A binder for this site on shikimate kinase from Chloroflexota has to solve two chemical problems at once. The surface is crowded with acids and arginines, which are costly to strip of water unless they receive polar partners, yet among them lie leucines and phenylalanines that favor nonpolar cover. The binding effects described here all come from computation, as do the structures; none has been measured.

The target sequence is: MGQDASTPADVRRVVLIGFSCTGKSRVGSMLAAQLGWRLMDTDDLIVALAGKPIERIFAEDGEAHFRAVEREAVAQACAGSQRVIATGGGAPVGVENRQVLFRSSLVVALQARPETILERLQRQLAAGAVRPLLDTPDPLARIRSLLAEREPVYALANLTVETDALPPDRVATAILDHLEAAKSTETAAGE

The starting design, a helical minibinder of 64 residues, is: MTEKERKVYVKFIKRVLKKNGFSEKALENVEKFSDEGLEDFFWYFAPKHMGPEDFKNFFKEFSK

Structure prediction before any mutation:
């Protein structure tokens, strides 16, 4: 016990949490490469475990089954060390998953403004850039509401990084800089 | 979410599911999702199964 404010001297995993379209997968891939660690993506693990896309698991097998597969994916992702774990946006909401994800982990929340999230979502929907939809206040209001609902969970992260203006490799470097700064602070305090 | 909002949300999702060839079982399952489940499902479902017009229509109905 004793030193709850201590730096993560033996961080075993880096866990990326955050809302959809904040870049968790891409940042996770780059961070894993920079660390020499393995990337574990919980959505990919869910698909591998169930043998079908996530929306099909929900629709065909039901929410309870999806949550059971999600818990297994989280457990598998966290079963080792030297892993960067990219999570689905809802994975850390349930207490059981959060307890597993946060143990011995640096937890990083990736944030983006609602306008950025909407823009990224619209690009995924089709080859059409839907800039007229960005000028519509109703989609932004809905995204803001959803972010507010998730904020208490994302606020539990050790570190928050804004992704709106940073390319994924710079986001990954910011996370690494935090790890290095934490080590330097711990070394100085431990003299 | 309110009960009225939930009803509009579920009705819209079921319509898009049916349009995209999902089974009657899937339509029944959506009725049973928690509010959290509906939100998570939407963010997995929309990028794959909703075009720009579906997305626009969803926000119009939801904001009524």
């Amino acid at each position: 016990m004793g030193q709850d404010a201590s730096t993560p001297a033996d961080v075993r995993r880096v866990v990326l949490i955050g809302f959809s379209c904040t870049g968790k997968s891409r940042v996770g891939s780059m961070l894993a490469a920079q660390l020499g660690w393995r990337l574990m993506d919980t959505d990919d693990l869910i698909v591998a475990l169930a043998g079908k896309p996530i929306e099909r698991i929900f629709a065909e097998d039901g929410e309870a089954h999806f949550r059971a597969v999600e818990r297994e994916a989280v457990a598998q992702a966290c079963a080792g060390s030297q892993r960067v774990i990219a999570t689905g946006g809802g994975a850390p909401v349930g207490v059981e998953n959060r307890q597993v994800l946060f143990r011995s982990s640096l937890v990083v929340a990736l944030q983006a403004r609602p306008e950025t999230i909407l823009e990224r979502l619209q690009r995924q929907l089709a080859a059409g850039a839907v800039r007229p939809l960005l000028d519509t206040p109703d989609p932004l209001a809905r995204i803001r509401s959803l972010l507010a609902e998730r904020e208490p969970v994302y606020a539990l992260a050790n570190l928050t990084v804004e992704t709106d203006a940073l390319p994924p490799d710079r986001v990954a470097t910011a996370i690494l800089d935090h790890l290095e700064a934490a080590k330097s602070t711990e070394t100085a305090a431990g003299e | 979410m309110t009960e009225k909002e939930r009803k509009v949300y579920v009705k819209f999702i079921k319509r898009v599911l049916k349009k995209n060839g999902f089974s009657e079982k899937a339509l029944e399952n959506v009725e049973k999702f928690s509010d959290e489940g509906l939100e998570d499902f939407f963010w997995y479902f929309a990028p794959k199964h909703m075009g720009p017009e579906d997305f626009k229509n969803f926000f119009k109905e939801f904001s009524k």

Each mutant carries a few swaps in the binder and is compared with the baseline, the best design so far.

Phe33Met/Phe41Tyr is predicted to bind more weakly than the start. Both new side chains still lie against the target's Phe58, but loop position 33 loses the target's Glu63, and position 41, in helix 3, loses its Ala59. The binder's Lys48 also gives up a salt bridge to the target's Glu55.

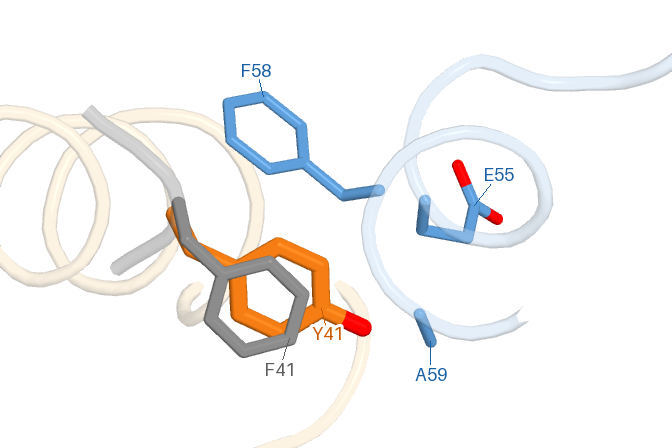
Phe41Tyr beside the target's Glu55, Phe58 and Ala59, with the old side chain gray, the new one orange and target residues blue. Throughout, dashed lines are the polar contacts of just the one model drawn; the discussion ignores those that don't recur across predictions.

With Ser34Leu/Phe59Leu, predicted binding is much weaker. No reliable pose emerges, so only the old contacts offer clues. The binder's Ser34 hydrogen-bonds to the target's Glu63, which a leucine side chain cannot do, and its Phe59, in helix 4, rests on the target's Pro139 and Arg142.

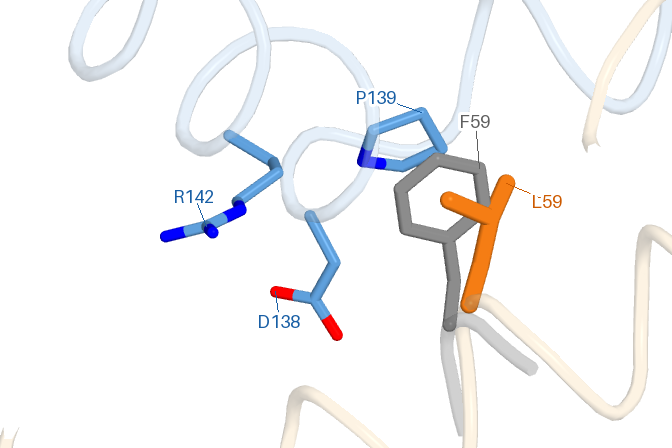
Phe59Leu, overlaid on the earlier pose, with the target's Asp138, Pro139 and Arg142.

Phe33Tyr/Phe41Asn is also predicted to bind far more weakly. Tyr33 gains hydrogen bonds to the target backbone at Phe58 and Ala59, but the binder's Asn29 loses its own bond to Ala59. The small, polar Asn41 keeps only the target's Phe58, so lost packing may outweigh the new bonds.

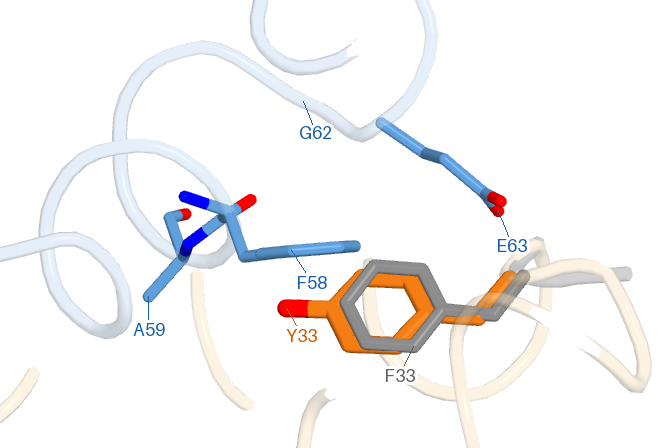
Phe33Tyr with the target's Phe58, Ala59, Gly62 and Glu63.

For Ser34Asp/Tyr44Phe, the prediction is much weaker binding. Asp34 sets a negative charge beside the target's Glu63, where serine offered a hydrogen bond. Phe44 preserves the ring's packing but lacks the hydroxyl that bonded to the target's Asp43. Each swap takes a partner from an acid, and either could be responsible.

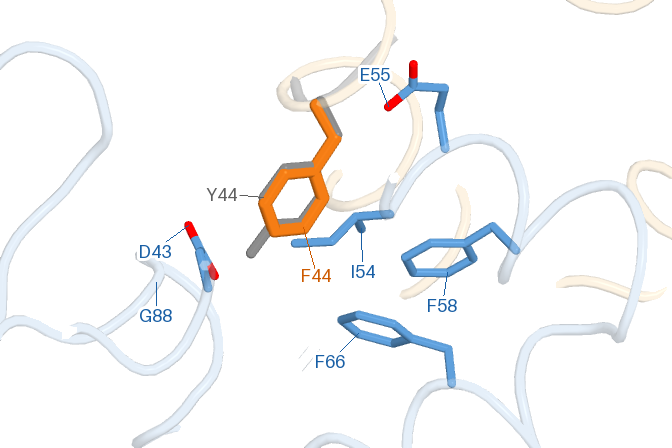
Tyr44Phe among the target's Asp43, Ile54, Glu55, Phe58 and Phe66.

Phe41Leu/Phe45Lys/Met50Leu/Phe55Val is predicted to bind much more weakly. Lys45 finds a salt bridge with the target's Asp43, and Leu50 settles against its Leu125. However, Leu41 loses the target's Ala59, and Val55 is too short to reach its Leu118 and Leu121. The binder's Asp40 also loses its pairing with the target's Arg150.

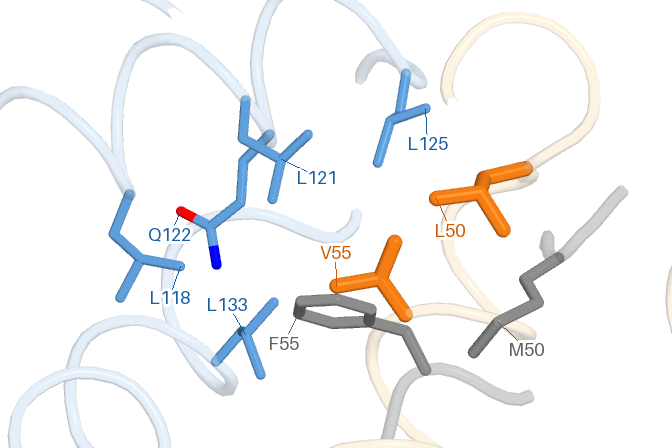
Phe55Val and Met50Leu near the target's Leu118, Leu121, Leu125 and Leu133.

Phe33Met/Phe41Tyr/Phe62Leu/Ser63Ala is predicted to bind more tightly and becomes the baseline. Tyr41 hydrogen-bonds to the backbone of the target's Glu55. In helix 4, Leu62 keeps contact with the target's Arg142, while Ala63 trades a hydrogen bond to its Asp138 for packing, joined there by the binder's Phe59. Since the first two swaps fared poorly without the others, the helix 4 pair appears to tip the balance, perhaps by letting the binder sit differently.

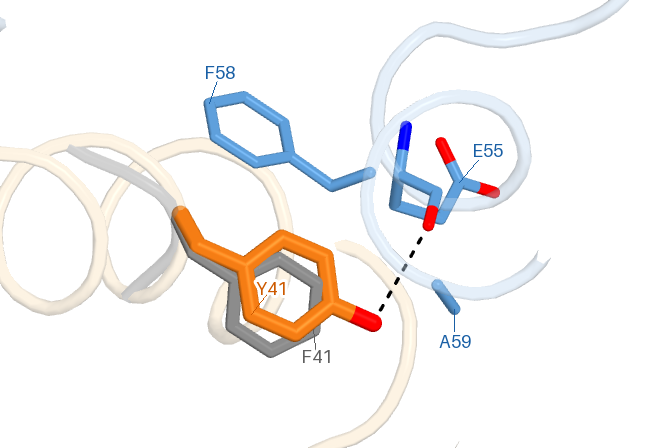
Phe41Tyr with the target's Glu55, Phe58 and Ala59.

Against this new baseline, Tyr9Phe/Ala46Phe is predicted to bind more weakly. Phe9, in helix 1, still leans on the target's Arg142 but loses the hydrogen bond to it. Position 46 only grazes the target's Leu125 before and after, so the added ring seems to offer little in return.

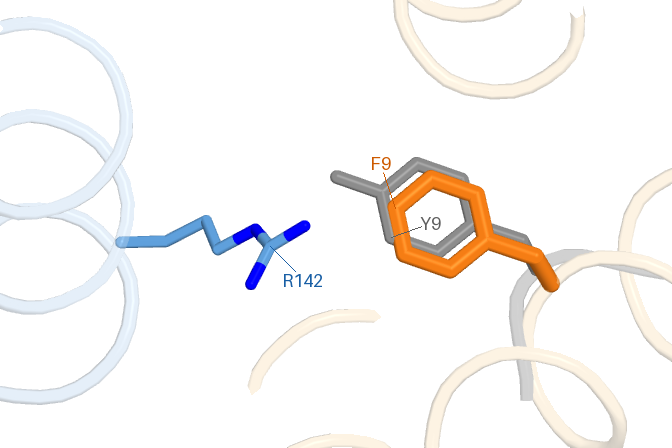
Tyr9Phe beside the target's Arg142.

Predicted binding becomes far weaker with Lys25Tyr/Glu39Val/Phe55Trp/Leu62Trp. Val39 cannot keep glutamate's salt bridge to the target's Arg142, and the binder's Tyr9 loses its bond there too, although Trp62 makes one through its backbone. Trp55, despite its size, loses the target's Leu133. Position 25 remains peripheral.

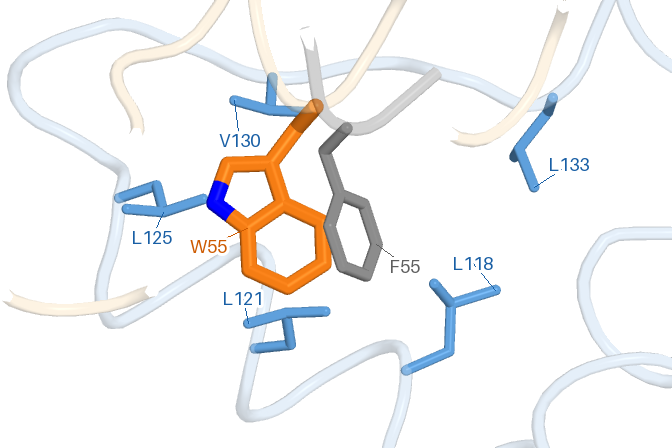
Phe55Trp among the target's Leu118, Leu121, Leu125 and Leu133.

Glu5Pro/Lys25Met/Phe45Tyr/Phe59Gln is predicted to bind much more weakly, and its placement on the target is uncertain. Positions 25 and 45 made little contact in the baseline. Likelier causes are proline, which removes a salt bridge to the target's Arg142 and may disturb helix 1, and glutamine, which replaces the ring covering the target's Pro139.

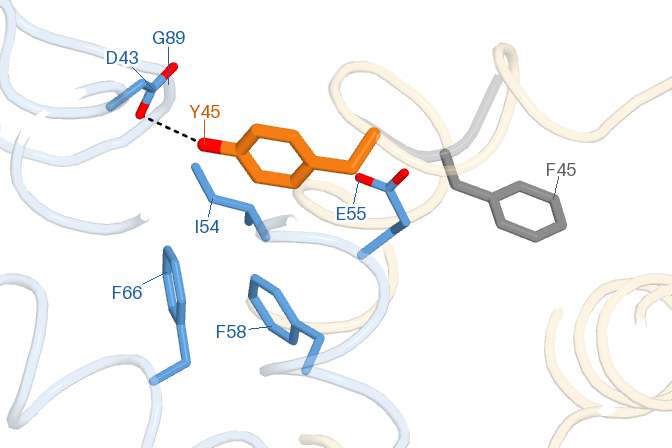
Phe45Tyr near the target's Asp43, Ile54, Glu55 and Phe58.

The prediction for Asn29Arg/Phe59Leu is likewise much weaker binding. Arg29, in helix 2, retains hydrogen bonds to the target backbone at Ala59 and Glu60, though it leaves Gly62. Leu59 keeps the target's Pro139 but loses Asp138 and Arg142, and the binder's Phe55 slips off the target's Leu133, suggesting that helix 4 loosens.

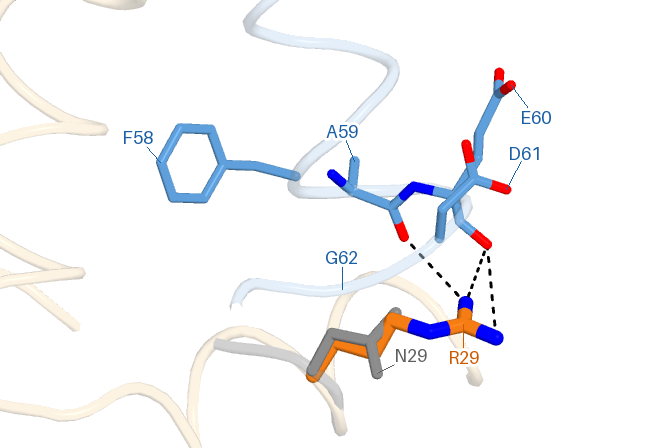
Asn29Arg along the target's Ala59, Glu60, Asp61 and Gly62.

Asn29Ile/Met50Asn is predicted to bind far more weakly. Isoleucine touches the target's Glu60 but has no amide to reproduce asparagine's bonds to the target backbone. Position 50 makes only glancing contact either way, which points toward those missing bonds without proving their role.

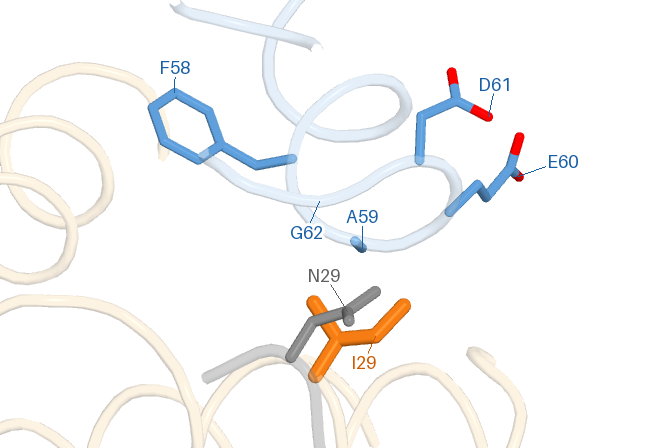
Asn29Ile along the target's Ala59, Glu60, Asp61 and Gly62.

Phe22Tyr/Trp43Phe is predicted to bind more tightly, and both swaps enter the baseline. Loop residue Tyr22 leaves the target's Arg56 and hydrogen-bonds to its Glu55, as the binder's Tyr41 and His49 now do too. The smaller Phe43 keeps the target's Phe19, Leu121 and Leu146 and adds Ser20. The gain could come from a better-satisfied carboxylate, a closer-fitting ring, or both.

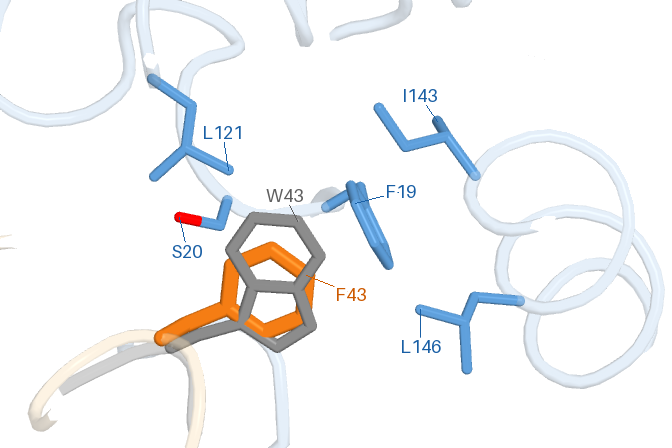
Trp43Phe among the target's Phe19, Ser20, Leu121 and Leu146.

Glu5Val/Tyr9Asn/Lys56Glu/Phe59Ile is predicted to bind about as tightly as the baseline, which stays in place. The binder's positions 5, 9 and 39 all lose polar links to the target's Arg142. In apparent compensation, Glu56 pairs with the target's Arg131, despite the nearby Asp135, and Ile59 nestles against its Thr136, Pro139, Arg142 and Ile143. Position 59 can thus do without a ring in this setting.

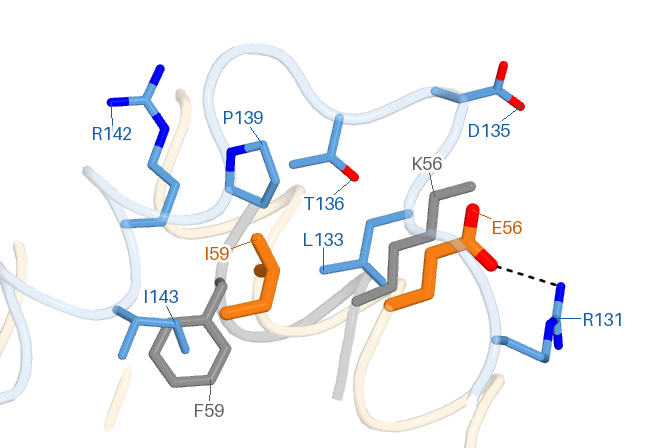
Phe59Ile and Lys56Glu with the target's Arg131, Leu133, Thr136, Pro139, Arg142 and Ile143.

With Glu5Gln/Phe45Ser, the binder is predicted to bind much more weakly. Neutral Gln5 loses the salt bridge to the target's Arg142, but the previous mutant tolerated that loss. Position 45 hardly meets the target, yet the binder's Tyr22 and Tyr41 both let go of the target's Glu55 side chain. Phe45 may help hold these neighbors in place.

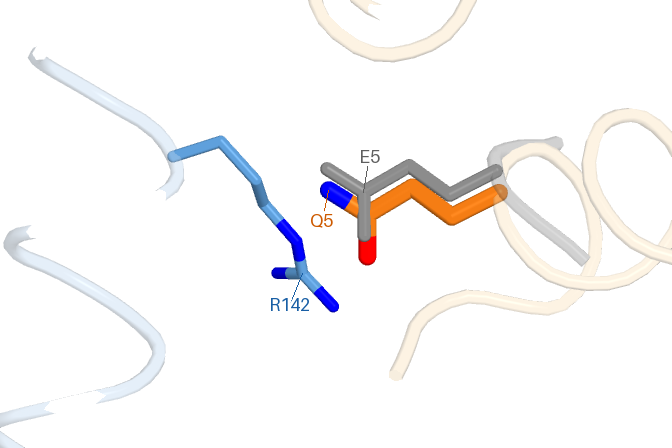
Glu5Gln beside the target's Arg142.

Asn29Tyr/Tyr41Ile/Pro47Tyr/Met50Val is predicted to bind more weakly. Tyr29 packs against the target's Asp61 and Gly62 but drops the backbone bonds, while Ile41 keeps the target's Phe58 and abandons Glu55. Val50 preserves a backbone bond to the target's Ala126. Tyr47 loses its own, but reaches the target's Leu121 and Leu125 and bonds to Gln124, possibly cushioning the losses.

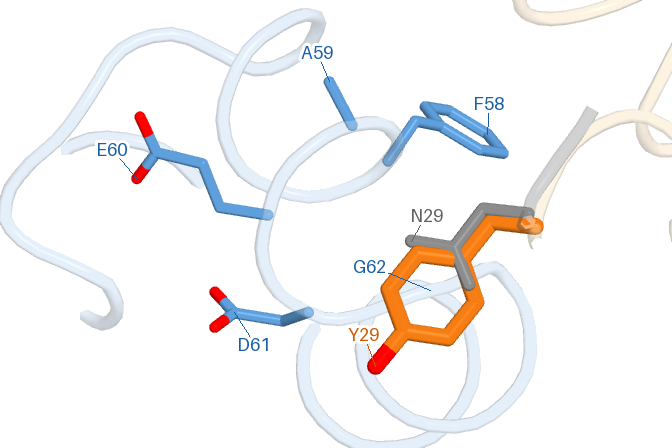
Asn29Tyr along the target's Ala59, Glu60, Asp61 and Gly62.

Much weaker binding is predicted for Tyr22Val/Phe55Tyr. Val22 makes no lasting contact, and the target's Glu55 loses both tyrosine partners. Where the binder's Phe55 spanned the target's Leu118, Leu121, Leu125, Leu133 and Pro139, Tyr55 holds only Leu125. A hydroxyl is plausibly unwelcome in so nonpolar a patch.

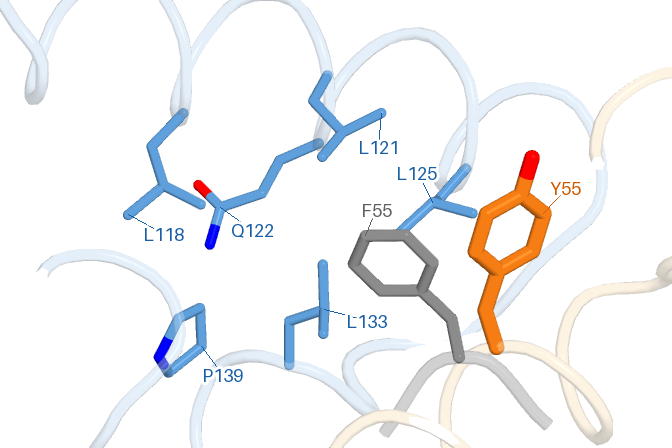
Phe55Tyr among the target's Leu118, Leu121, Leu125, Leu133 and Pro139.

Lys48Ala/His49Leu is predicted to bind far more weakly. These helix 3 swaps remove a salt bridge and a hydrogen bond to the target's Glu55, and the bonds from the binder's Tyr22 and Tyr41 vanish as well. Leu49 still covers the acid, probably shielding it from water without supplying a partner.

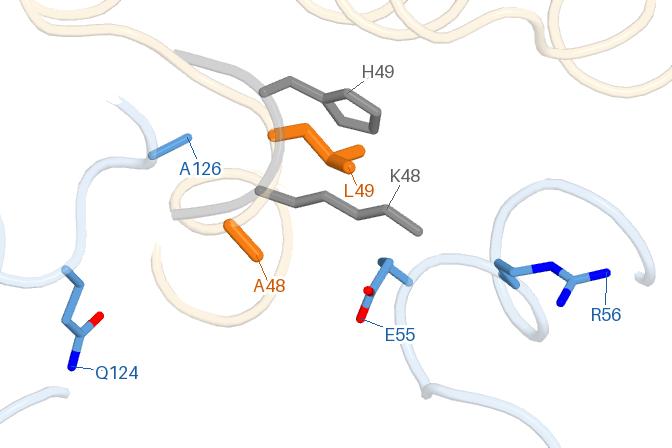
Lys48Ala and His49Leu near the target's Glu55, Arg56, Gln124 and Ala126.

For Phe55Asp/Ala63Phe, predicted binding is much weaker and the binder shifts position. Asp55 forfeits the leucine patch, as might be expected of a charged group, and only brushes the target's Arg131. Phe63 moves from the target's Asp138 to its Thr136 and Pro137, while the binder's Glu39 loses its salt bridge to the target's Arg142.

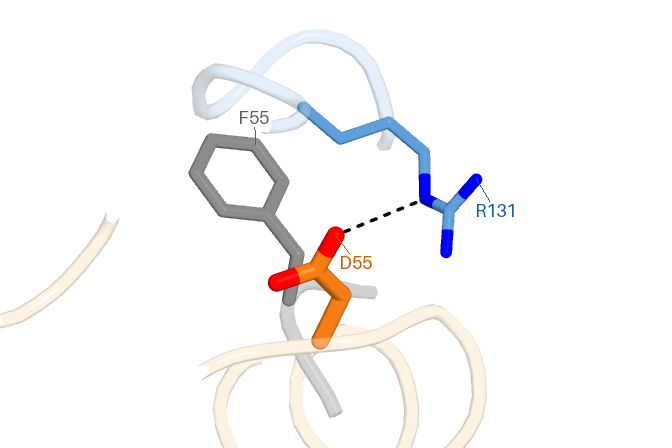
Phe55Asp near the target's Arg131, with the old binder overlaid on the new pose.

The best design overall carries Phe22Tyr/Phe33Met/Phe41Tyr/Trp43Phe/Phe62Leu/Ser63Ala. It has a confidently modelled interface and is predicted to bind much more tightly than the start.

Its sequence is: MTEKERKVYVKFIKRVLKKNGYSEKALENVEKMSDEGLEDYFFYFAPKHMGPEDFKNFFKELAK

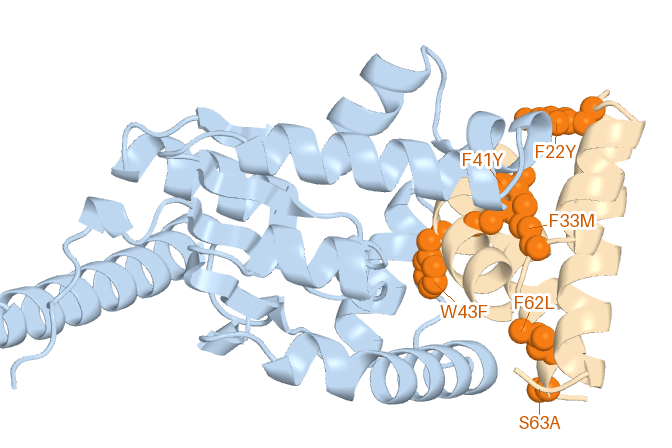
The whole final complex, with the target pale blue, the binder pale orange and side chains that differ from the start as orange spheres.

The predictions favor a binder that gives this target's acids polar partners, though no swap was tested alone. The binder's Tyr22, Tyr41, Lys48 and His49 surround the target's Glu55, while Ser34 serves the target's Glu63 and Tyr44 its Asp43. The binder's Asn29 bonds to exposed backbone, and its Asp40 pairs with the target's Arg67 and Arg150. Its Glu5, Tyr9 and Glu39 engage the target's Arg142, although other contacts can apparently compensate for these.

For the nonpolar patches, the predictions favor phenylalanine at binder positions 43 and 55, a hydrophobe that fits at 59 (phenylalanine, or isoleucine in the right company), and the compact Leu62 and Ala63. They argue against smaller, larger or more polar residues at 55, placing an acid beside the target's Glu63, stripping partners from its Glu55, and assuming that a residue with little direct contact, such as the binder's Phe45, is free to change.